Student: The target is the SCP2 sterol-binding domain-containing protein from Anaerolinea sp.: MQEPEKNRITQILLQAFQPEKAGAIKAVIQVELSGMNGGNYYLRIENGHLEGGEGRVEKPHLTLVSDMQTLMDILQKKSDPMNAFFQGRLQVKG

The starting nanobody, numbered sequentially, is: DVQLQASGGGSVQAGGSLRLSCVASQNLLIFFTMGWYRQVPGSQRERVALIGIANTYYAGSVEGRFTISRDNAKNSIYLQMNNLKPEDSAVYYCRAEFFKSYWGQGTQVTVSS

Structure prediction before any mutation:
Amino acid sequence: MQEPEKNRITQILLQAFQPEKAGAIKAVIQVELSGMNGGNYYLRIENGHLEGGEGRVEKPHLTLVSDMQTLMDILQKKSDPMNAFFQGRLQVKG
Amino acid sequence: DVQLQASGGGSVQAGGSLRLSCVASQNLLIFFTMGWYRQVPGSQRERVALIGIANTYYAGSVEGRFTISRDNAKNSIYLQMNNLKPEDSAVYYCRAEFFKSYWGQGTQVTVSS
Repeated sequence: MQEPEKNRITQILLQAFQPEKAGAIKAVIQVELSGMNGGNYYLRIENGHLEGGEGRVEKPHLTLVSDMQTLMDILQKKSDPMNAFFQGRLQVKG
Repeated sequence: DVQLQASGGGSVQAGGSLRLSCVASQNLLIFFTMGWYRQVPGSQRERVALIGIANTYYAGSVEGRFTISRDNAKNSIYLQMNNLKPEDSAVYYCRAEFFKSYWGQGTQVTVSS
């Protein structure tokens, strides 16, 4: 059972990565969040299904690295993802 | 902002081939998905082919005839369209996704009987 705070973060990520927009492709995405209430989370996308959880996965296709506020602002459309990337607030490893 | 420039459309006879190109204004490595969509007047834009991190996708109507590819050195994706049919006639749009969608201008493909 996930802790309540980490379960909430996982649900936010699942809601933000809408299956229909990603539905035809598959990916394993590692999300590394820094700062207060940070941690490691993952998303698995396949055939229109999206699942996620806490922890690290062995071989992610892509790793997103950010502090919590930056990622939440991007997901809530309060911040431009390209600006965050160019400013180094969001990193993409793959 | 991301700029996507699509080109390579034109008119061909049924059975012919075309190759579409889409050049991005920045490297492709950050995009979760890139691909091609098409639209005929009066219809919604439909997915044709996608190239993602781990796989490709083709609409059933084009599978086996179209091939999507990526050249990261040229910041480009391509759609090789073989054995074209009149029903492939449409405006083709390239798309890239990084948390939101970025769209190129369309390029017209017209396939004559």

Tutor: Every structure and binding outcome here is a prediction, with no affinity measurement behind it.

Student: What does the nanobody mutation Asn55 to Met do?

Tutor: Predicted binding is much weaker. Asn55, in CDR2, hydrogen-bonds to the backbone of target Ala24 and Lys26 and rests against Ile25 and Lys26. Methionine has no amide to make those bonds, which may be why the variant finds no reliable placement.

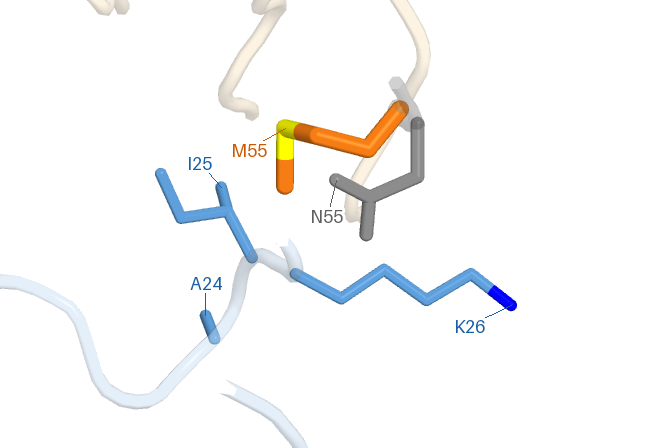
Asn55 to Met, overlaid on the earlier pose near target Ala24, Ile25 and Lys26, with the old side chain gray, the new orange and target residues blue. Here and below, any dashes link polar atoms that lie close in one sampled model; the text counts only contacts that most of the models share.

Student: And Asn55 to Ile?

Tutor: This too is predicted to bind far worse, with no dependable pose. Isoleucine is closer to asparagine in length, but it also leaves that target loop without a side-chain hydrogen-bonding partner.

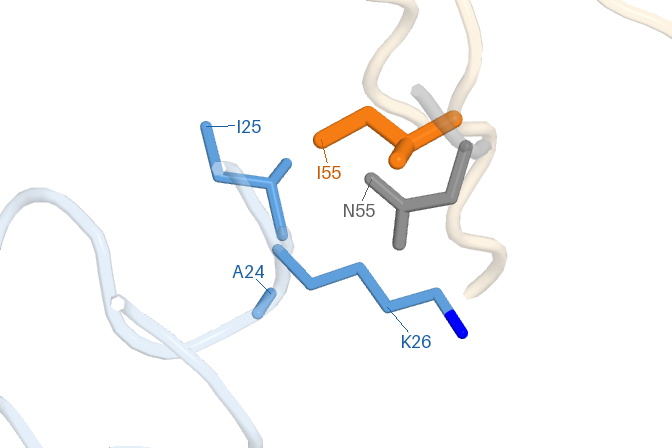
Asn55 to Ile, overlaid on the earlier pose near target Ala24, Ile25 and Lys26.

Student: What about Asn55 to Arg with Phe98 to Val?

Tutor: The calculation strongly disfavors the pair and cannot settle on a complex. Phe98, in CDR3, lies against target Pro81, Met82, Phe85, Leu90 and Val92. Valine would fill less of that hydrophobic patch, while arginine is much longer than Asn55. Either could be responsible.

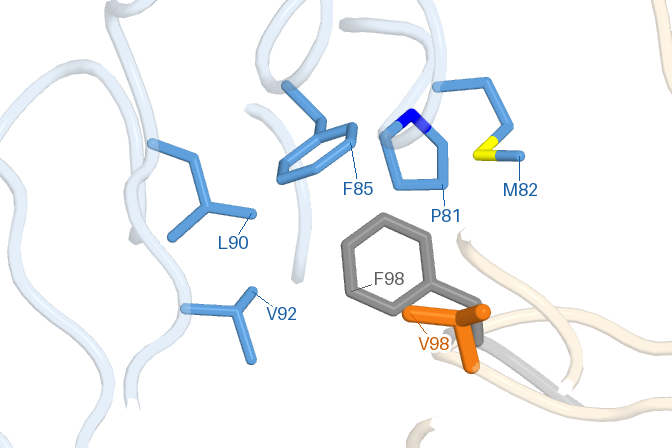
Phe98 to Val, overlaid on the earlier pose near target Pro81, Met82 and Phe85.

Student: How does Ile30 to Leu fare?

Tutor: It is predicted to bind worse. Ile30, in CDR1, touches target Met82 and Phe85. Leucine keeps Phe85 but trades Met82 for Val92. Since the two side chains are isomers, shape probably matters here beyond hydrophobicity.

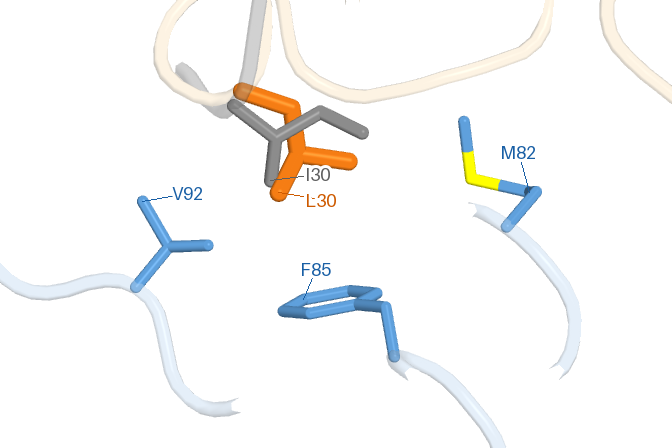
Ile30 to Leu, with target Met82, Phe85 and Val92.

Student: Suppose we combine Phe32 to Pro, Phe99 to Met and Lys100 to Arg?

Tutor: Predicted binding is weaker. In CDR1, Pro32 only grazes target Leu62, which the phenylalanine leaned on. In CDR3, Met99 keeps target Phe17, Ile74 and Pro81 and adds Ala16, but loses Leu71, Leu75 and Leu90. Arg100 exchanges the salt bridge to target Asp80 for a hydrogen bond to the Ile74 backbone. Nanobody Tyr102 gains a bond to Asp80, while positions 33, 53 and 54 lose contacts. Thinner hydrophobic packing is a plausible cause.

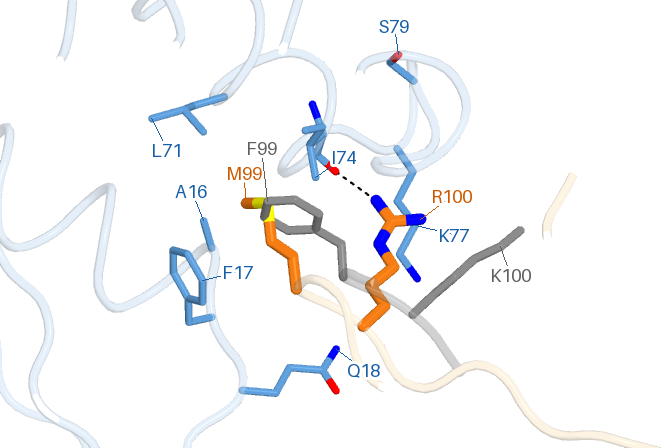
Phe99 to Met and Lys100 to Arg, with target Phe17, Leu71 and Ile74.

Student: What happens with Thr33 to Ser, Asn55 to Arg and Tyr57 to Glu?

Tutor: That variant is heavily disfavored by the calculation, and its placement is uncertain. Thr33 in CDR1 contacts target Ile25, and Tyr57 in CDR2 covers target Ala24, so all three mutations face one loop. Losing Asn55 could suffice, which leaves the other two unjudged.

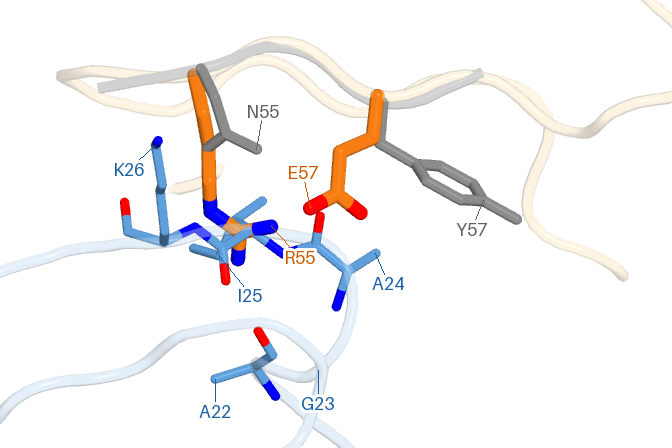
Asn55 to Arg and Tyr57 to Glu, overlaid on the earlier pose near target Ala24, Ile25 and Lys26.

Student: And Phe98 to Arg with Phe99 to Val?

Tutor: Predicted binding is far weaker, and no credible pose emerges. These neighboring rings supply much of the hydrophobic interface. Putting a charge beside target Leu90 and Val92 while shrinking the side chain against Phe17 and Ile74 would likely undermine it.

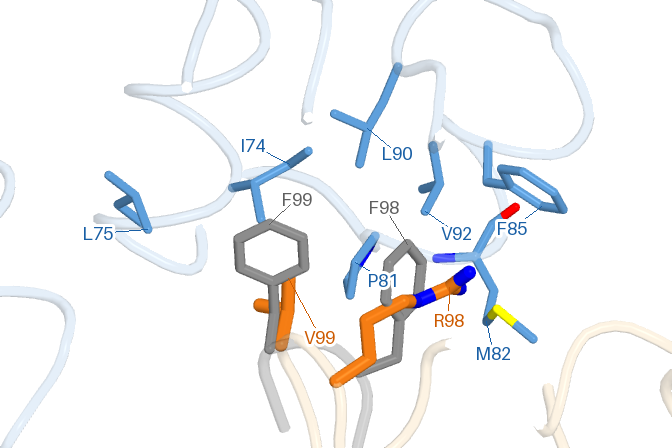
Phe98 to Arg and Phe99 to Val, overlaid on the earlier pose near target Ile74, Pro81 and Leu90.

Student: What about Ile53 to Ser with Phe98 to Trp?

Tutor: They are predicted to bind much worse, without a reliable pose. Serine offers less surface where Ile53, in CDR2, meets target His61 and Leu62. Tryptophan remains aromatic but may be too large for the space Phe98 occupies.

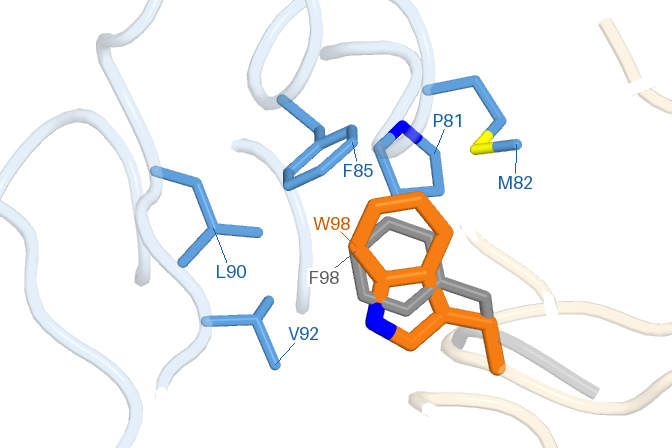
Phe98 to Trp, overlaid on the earlier pose near target Met82, Leu90 and Val92.

Student: And Tyr57 to Phe, Phe98 to Trp and Tyr102 to Ile?

Tutor: The calculation strongly disfavors these too, leaving the complex unresolved. Position 57 loses only a hydroxyl, and Tyr102 in CDR3 had merely brushed target Asp80, Pro81 and Met82. Trp98 is the suspect shared with the previous variant, though it is never tested alone.

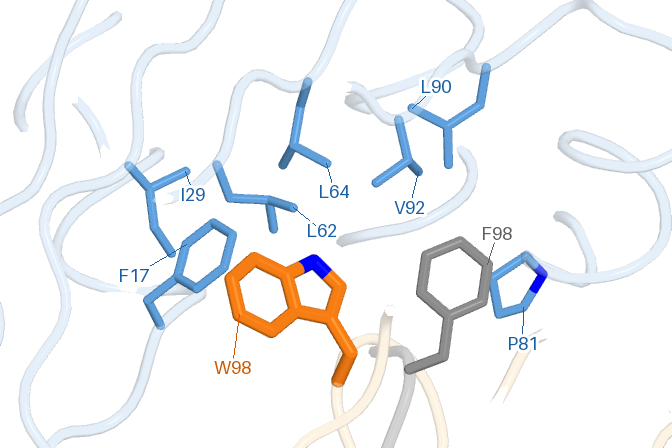
Phe98 to Trp, overlaid on the earlier pose near target Phe17, Leu64 and Leu90.

Student: How about Gly52 to Lys with Ala54 to Thr?

Tutor: Predicted binding is much weaker, with no trustworthy placement. In CDR2, Gly52 just reaches target Ile25, and Ala54 sits against target Lys26 and His61. Larger residues might crowd this spot or distort the loop carrying nanobody Asn55.

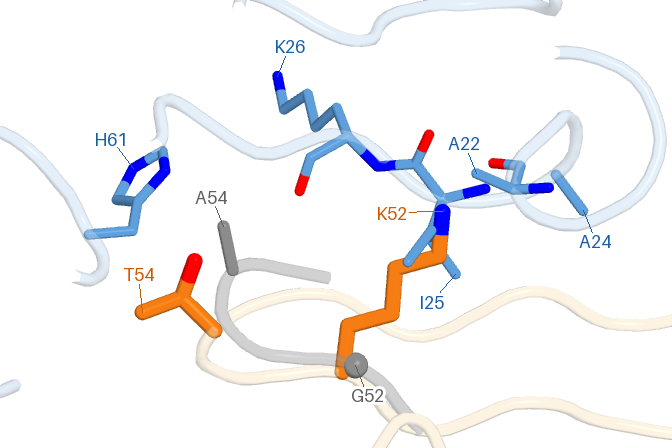
Gly52 to Lys and Ala54 to Thr, overlaid on the earlier pose near target Ile25, Lys26 and His61.

Student: What do Thr33 to Ser, Ile53 to Gln and Glu97 to Tyr do?

Tutor: This variant is predicted to bind better and becomes the running best. Ser33 still touches target Ile25, and Gln53 still meets His61 and Leu62. Glu97, in CDR3, had no steady partner, whereas tyrosine lies against target Lys21 and Ala22. Nanobody Arg95 also gains a hydrogen bond to the Lys21 backbone, and nanobody Phe32 reaches target Ile29, although Phe98 and Phe99 shed some contacts. The added aromatic surface may help, but no mutation can be credited individually.

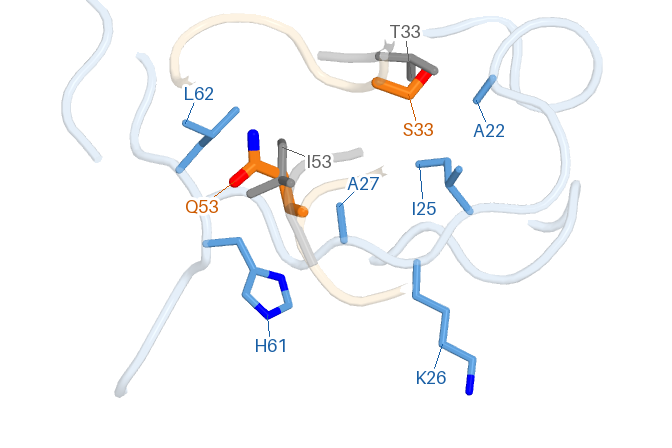
Thr33 to Ser and Ile53 to Gln, with target Ile25, His61 and Leu62.

Student: From there, what about Phe32 to Met, Tyr97 to Thr and Tyr102 to Asp?

Tutor: They are predicted to bind far worse, and the pose becomes unreliable. Three rings disappear: Phe32 against target Phe17, Ile29, Leu62 and Leu64; Tyr97 against Lys21 and Ala22; and Tyr102, which now hydrogen-bonds to Asp80 and the Met82 backbone. Asp102 might also repel target Asp80.

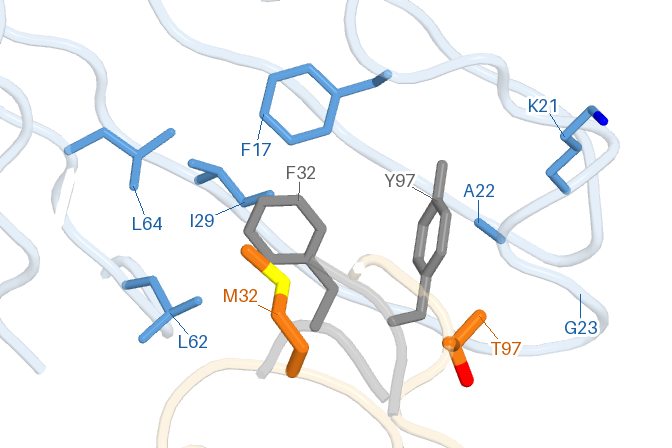
Phe32 to Met and Tyr97 to Thr, overlaid on the earlier pose near target Phe17, Lys21 and Ile29.

Student: And Gln26 to Val with Phe32 to Ile?

Tutor: The calculation favors the pair, and both join the running best. Val26, in CDR1, keeps glutamine's contacts with target Met82 and Phe86, offering them a nonpolar surface. Ile32 retains target Phe17 and Ile29 but releases Leu62 and Leu64, and nanobody Gln53 also leaves Leu62. Meanwhile, nanobody Phe98 reaches Leu64, Phe99 regains Leu71, and Tyr97 bonds to the target's Gln18 backbone. The smaller residue 32 may let CDR3 seat better, though Val26 could contribute too.

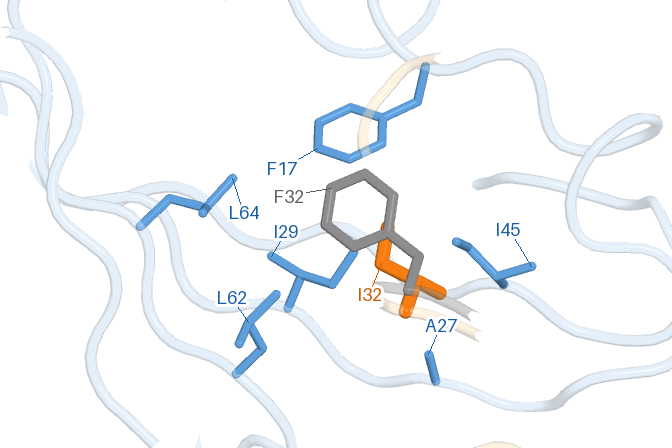
Phe32 to Ile, with target Phe17, Ile29 and Leu64.

Student: What about Asn55 to Leu, Phe99 to Leu and Tyr102 to Asn?

Tutor: Predicted binding is far weaker, with no convincing complex. Leu55 cannot reproduce asparagine's hydrogen bonds. Leu99 probably underfills the pocket lined by target Phe17, Leu64, Leu71, Ile74 and Leu90, and Asn102 may be too short to reach target Asp80.

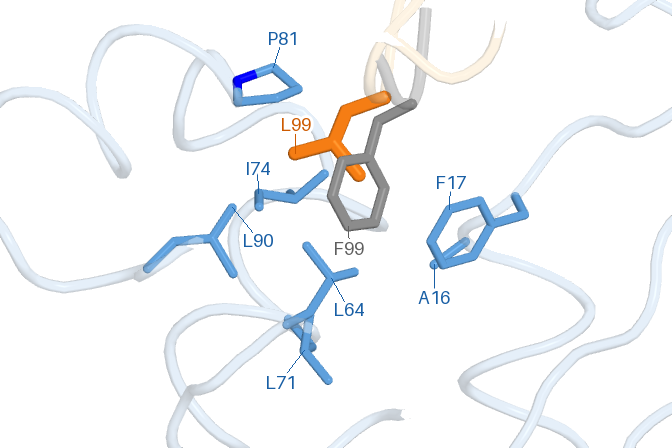
Phe99 to Leu, overlaid on the earlier pose near target Phe17, Leu71 and Ile74.

Student: How do Arg95 to Met and Lys100 to Arg fare?

Tutor: Predicted binding is about unchanged, so the running best stays. Met95, in CDR3, gives up the hydrogen bond to the target's Lys21 backbone. Arg100 loses the salt bridge to target Asp80 but bonds to the backbone of Ala16 and Ile74. Gains may offset losses.

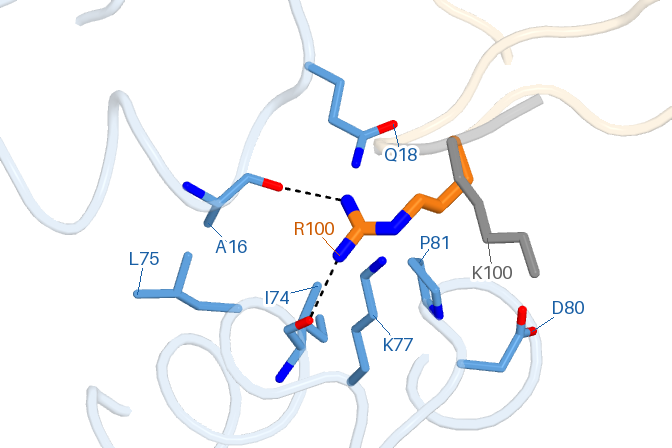
Lys100 to Arg, with target Ala16, Ile74 and Asp80.

Student: And Arg95 to Gln alone?

Tutor: It is predicted to bind better and is carried forward. Glutamine loses the same hydrogen bond and scarcely touches target Lys21, so the contacts do not explain the gain. Removing a positive charge near that lysine might help, although Met95 did so too, with no net benefit alongside Arg100.

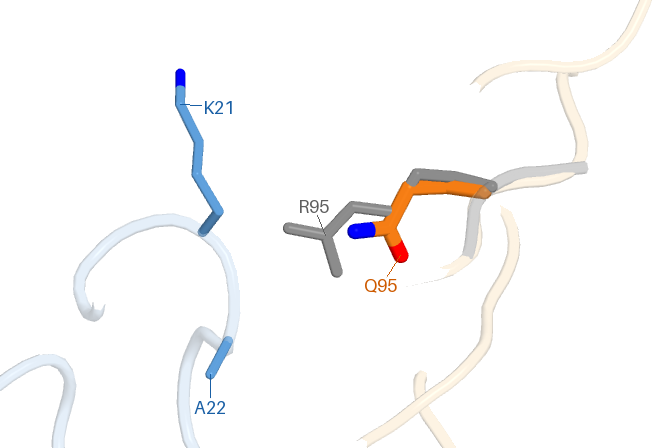
Arg95 to Gln, with target Lys21 and Ala22.

Student: What happens with Gln53 to Ile and Asn55 to Arg?

Tutor: The calculation strongly disfavors them. Ile53 still touches target His61 but lacks glutamine's hydrogen bond to its backbone. Arg55 keeps contact with target Lys26, yet loses Ile25 and both backbone bonds, and nanobody Ala54 slips off Lys26. Given the other replacements of Asn55, arginine is the likelier cause.

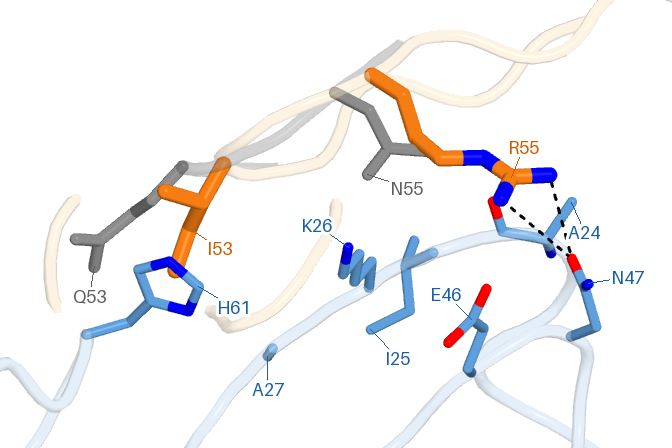
Gln53 to Ile and Asn55 to Arg, with target Ala24, Lys26 and His61.

Student: And Ser33 to Val?

Tutor: It is predicted to bind much worse. Valine keeps target Ile25 and adds Ala22, but nanobody Tyr97 loses Ala22, Ala54 loses target Lys26, and Phe99 loses a backbone hydrogen bond with target Gln18. Valine may displace its neighbors. The similarly sized threonine was accommodated before Tyr97 arrived, so crowding with that ring, or the missing hydroxyl, could matter.

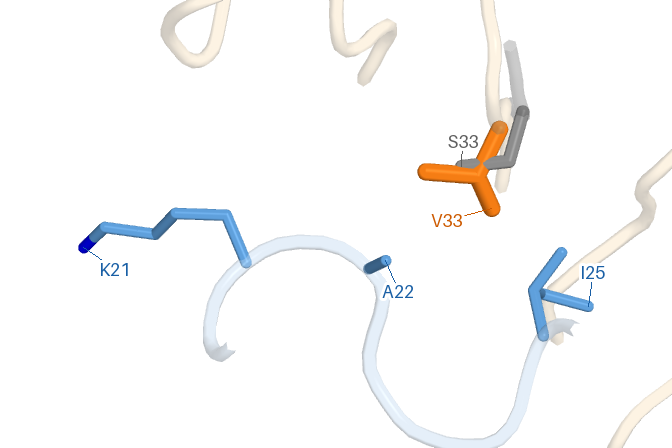
Ser33 to Val, with target Lys21, Ala22 and Ile25.

Student: Which design is best overall?

Tutor: The one carrying Gln26 to Val, Phe32 to Ile, Thr33 to Ser, Ile53 to Gln, Arg95 to Gln and Glu97 to Tyr. It has a confidently modelled interface and is predicted to bind far better than the starting nanobody: DVQLQASGGGSVQAGGSLRLSCVASVNLLIFISMGWYRQVPGSQRERVALIGQANTYYAGSVEGRFTISRDNAKNSIYLQMNNLKPEDSAVYYCQAYFFKSYWGQGTQVTVSS

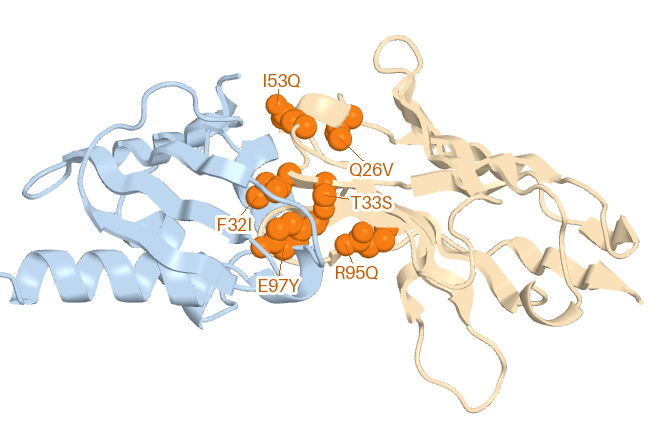
The final complex, with the target pale blue, the nanobody pale orange and the mutated side chains as orange spheres.

Student: So what does this target want from a binder?

Tutor: The predictions favor a hydrophobic core with well-placed polar contacts around it. Nanobody Phe98 and Phe99 fill the surface formed by target Phe17, Leu64, Ile74, Pro81 and Leu90. Aliphatic Val26 and Ile30 cover target Met82, and Ile32 meets Phe17 and Ile29.

At the edges, they favor Asn55 bonding to the backbone of target Ala24 and Lys26, Gln53 at His61, Tyr97 over Lys21 and Ala22, and Lys100 and Tyr102 at Asp80. Position 33 suits a small polar serine, and position 95 a neutral glutamine.

They argue most clearly against replacing Asn55 or putting valine at 33, and also against leucine at 30. Resizing or charging either CDR3 phenylalanine and enlarging positions 52 and 54 look unfavorable too, though that evidence comes only from combined mutations.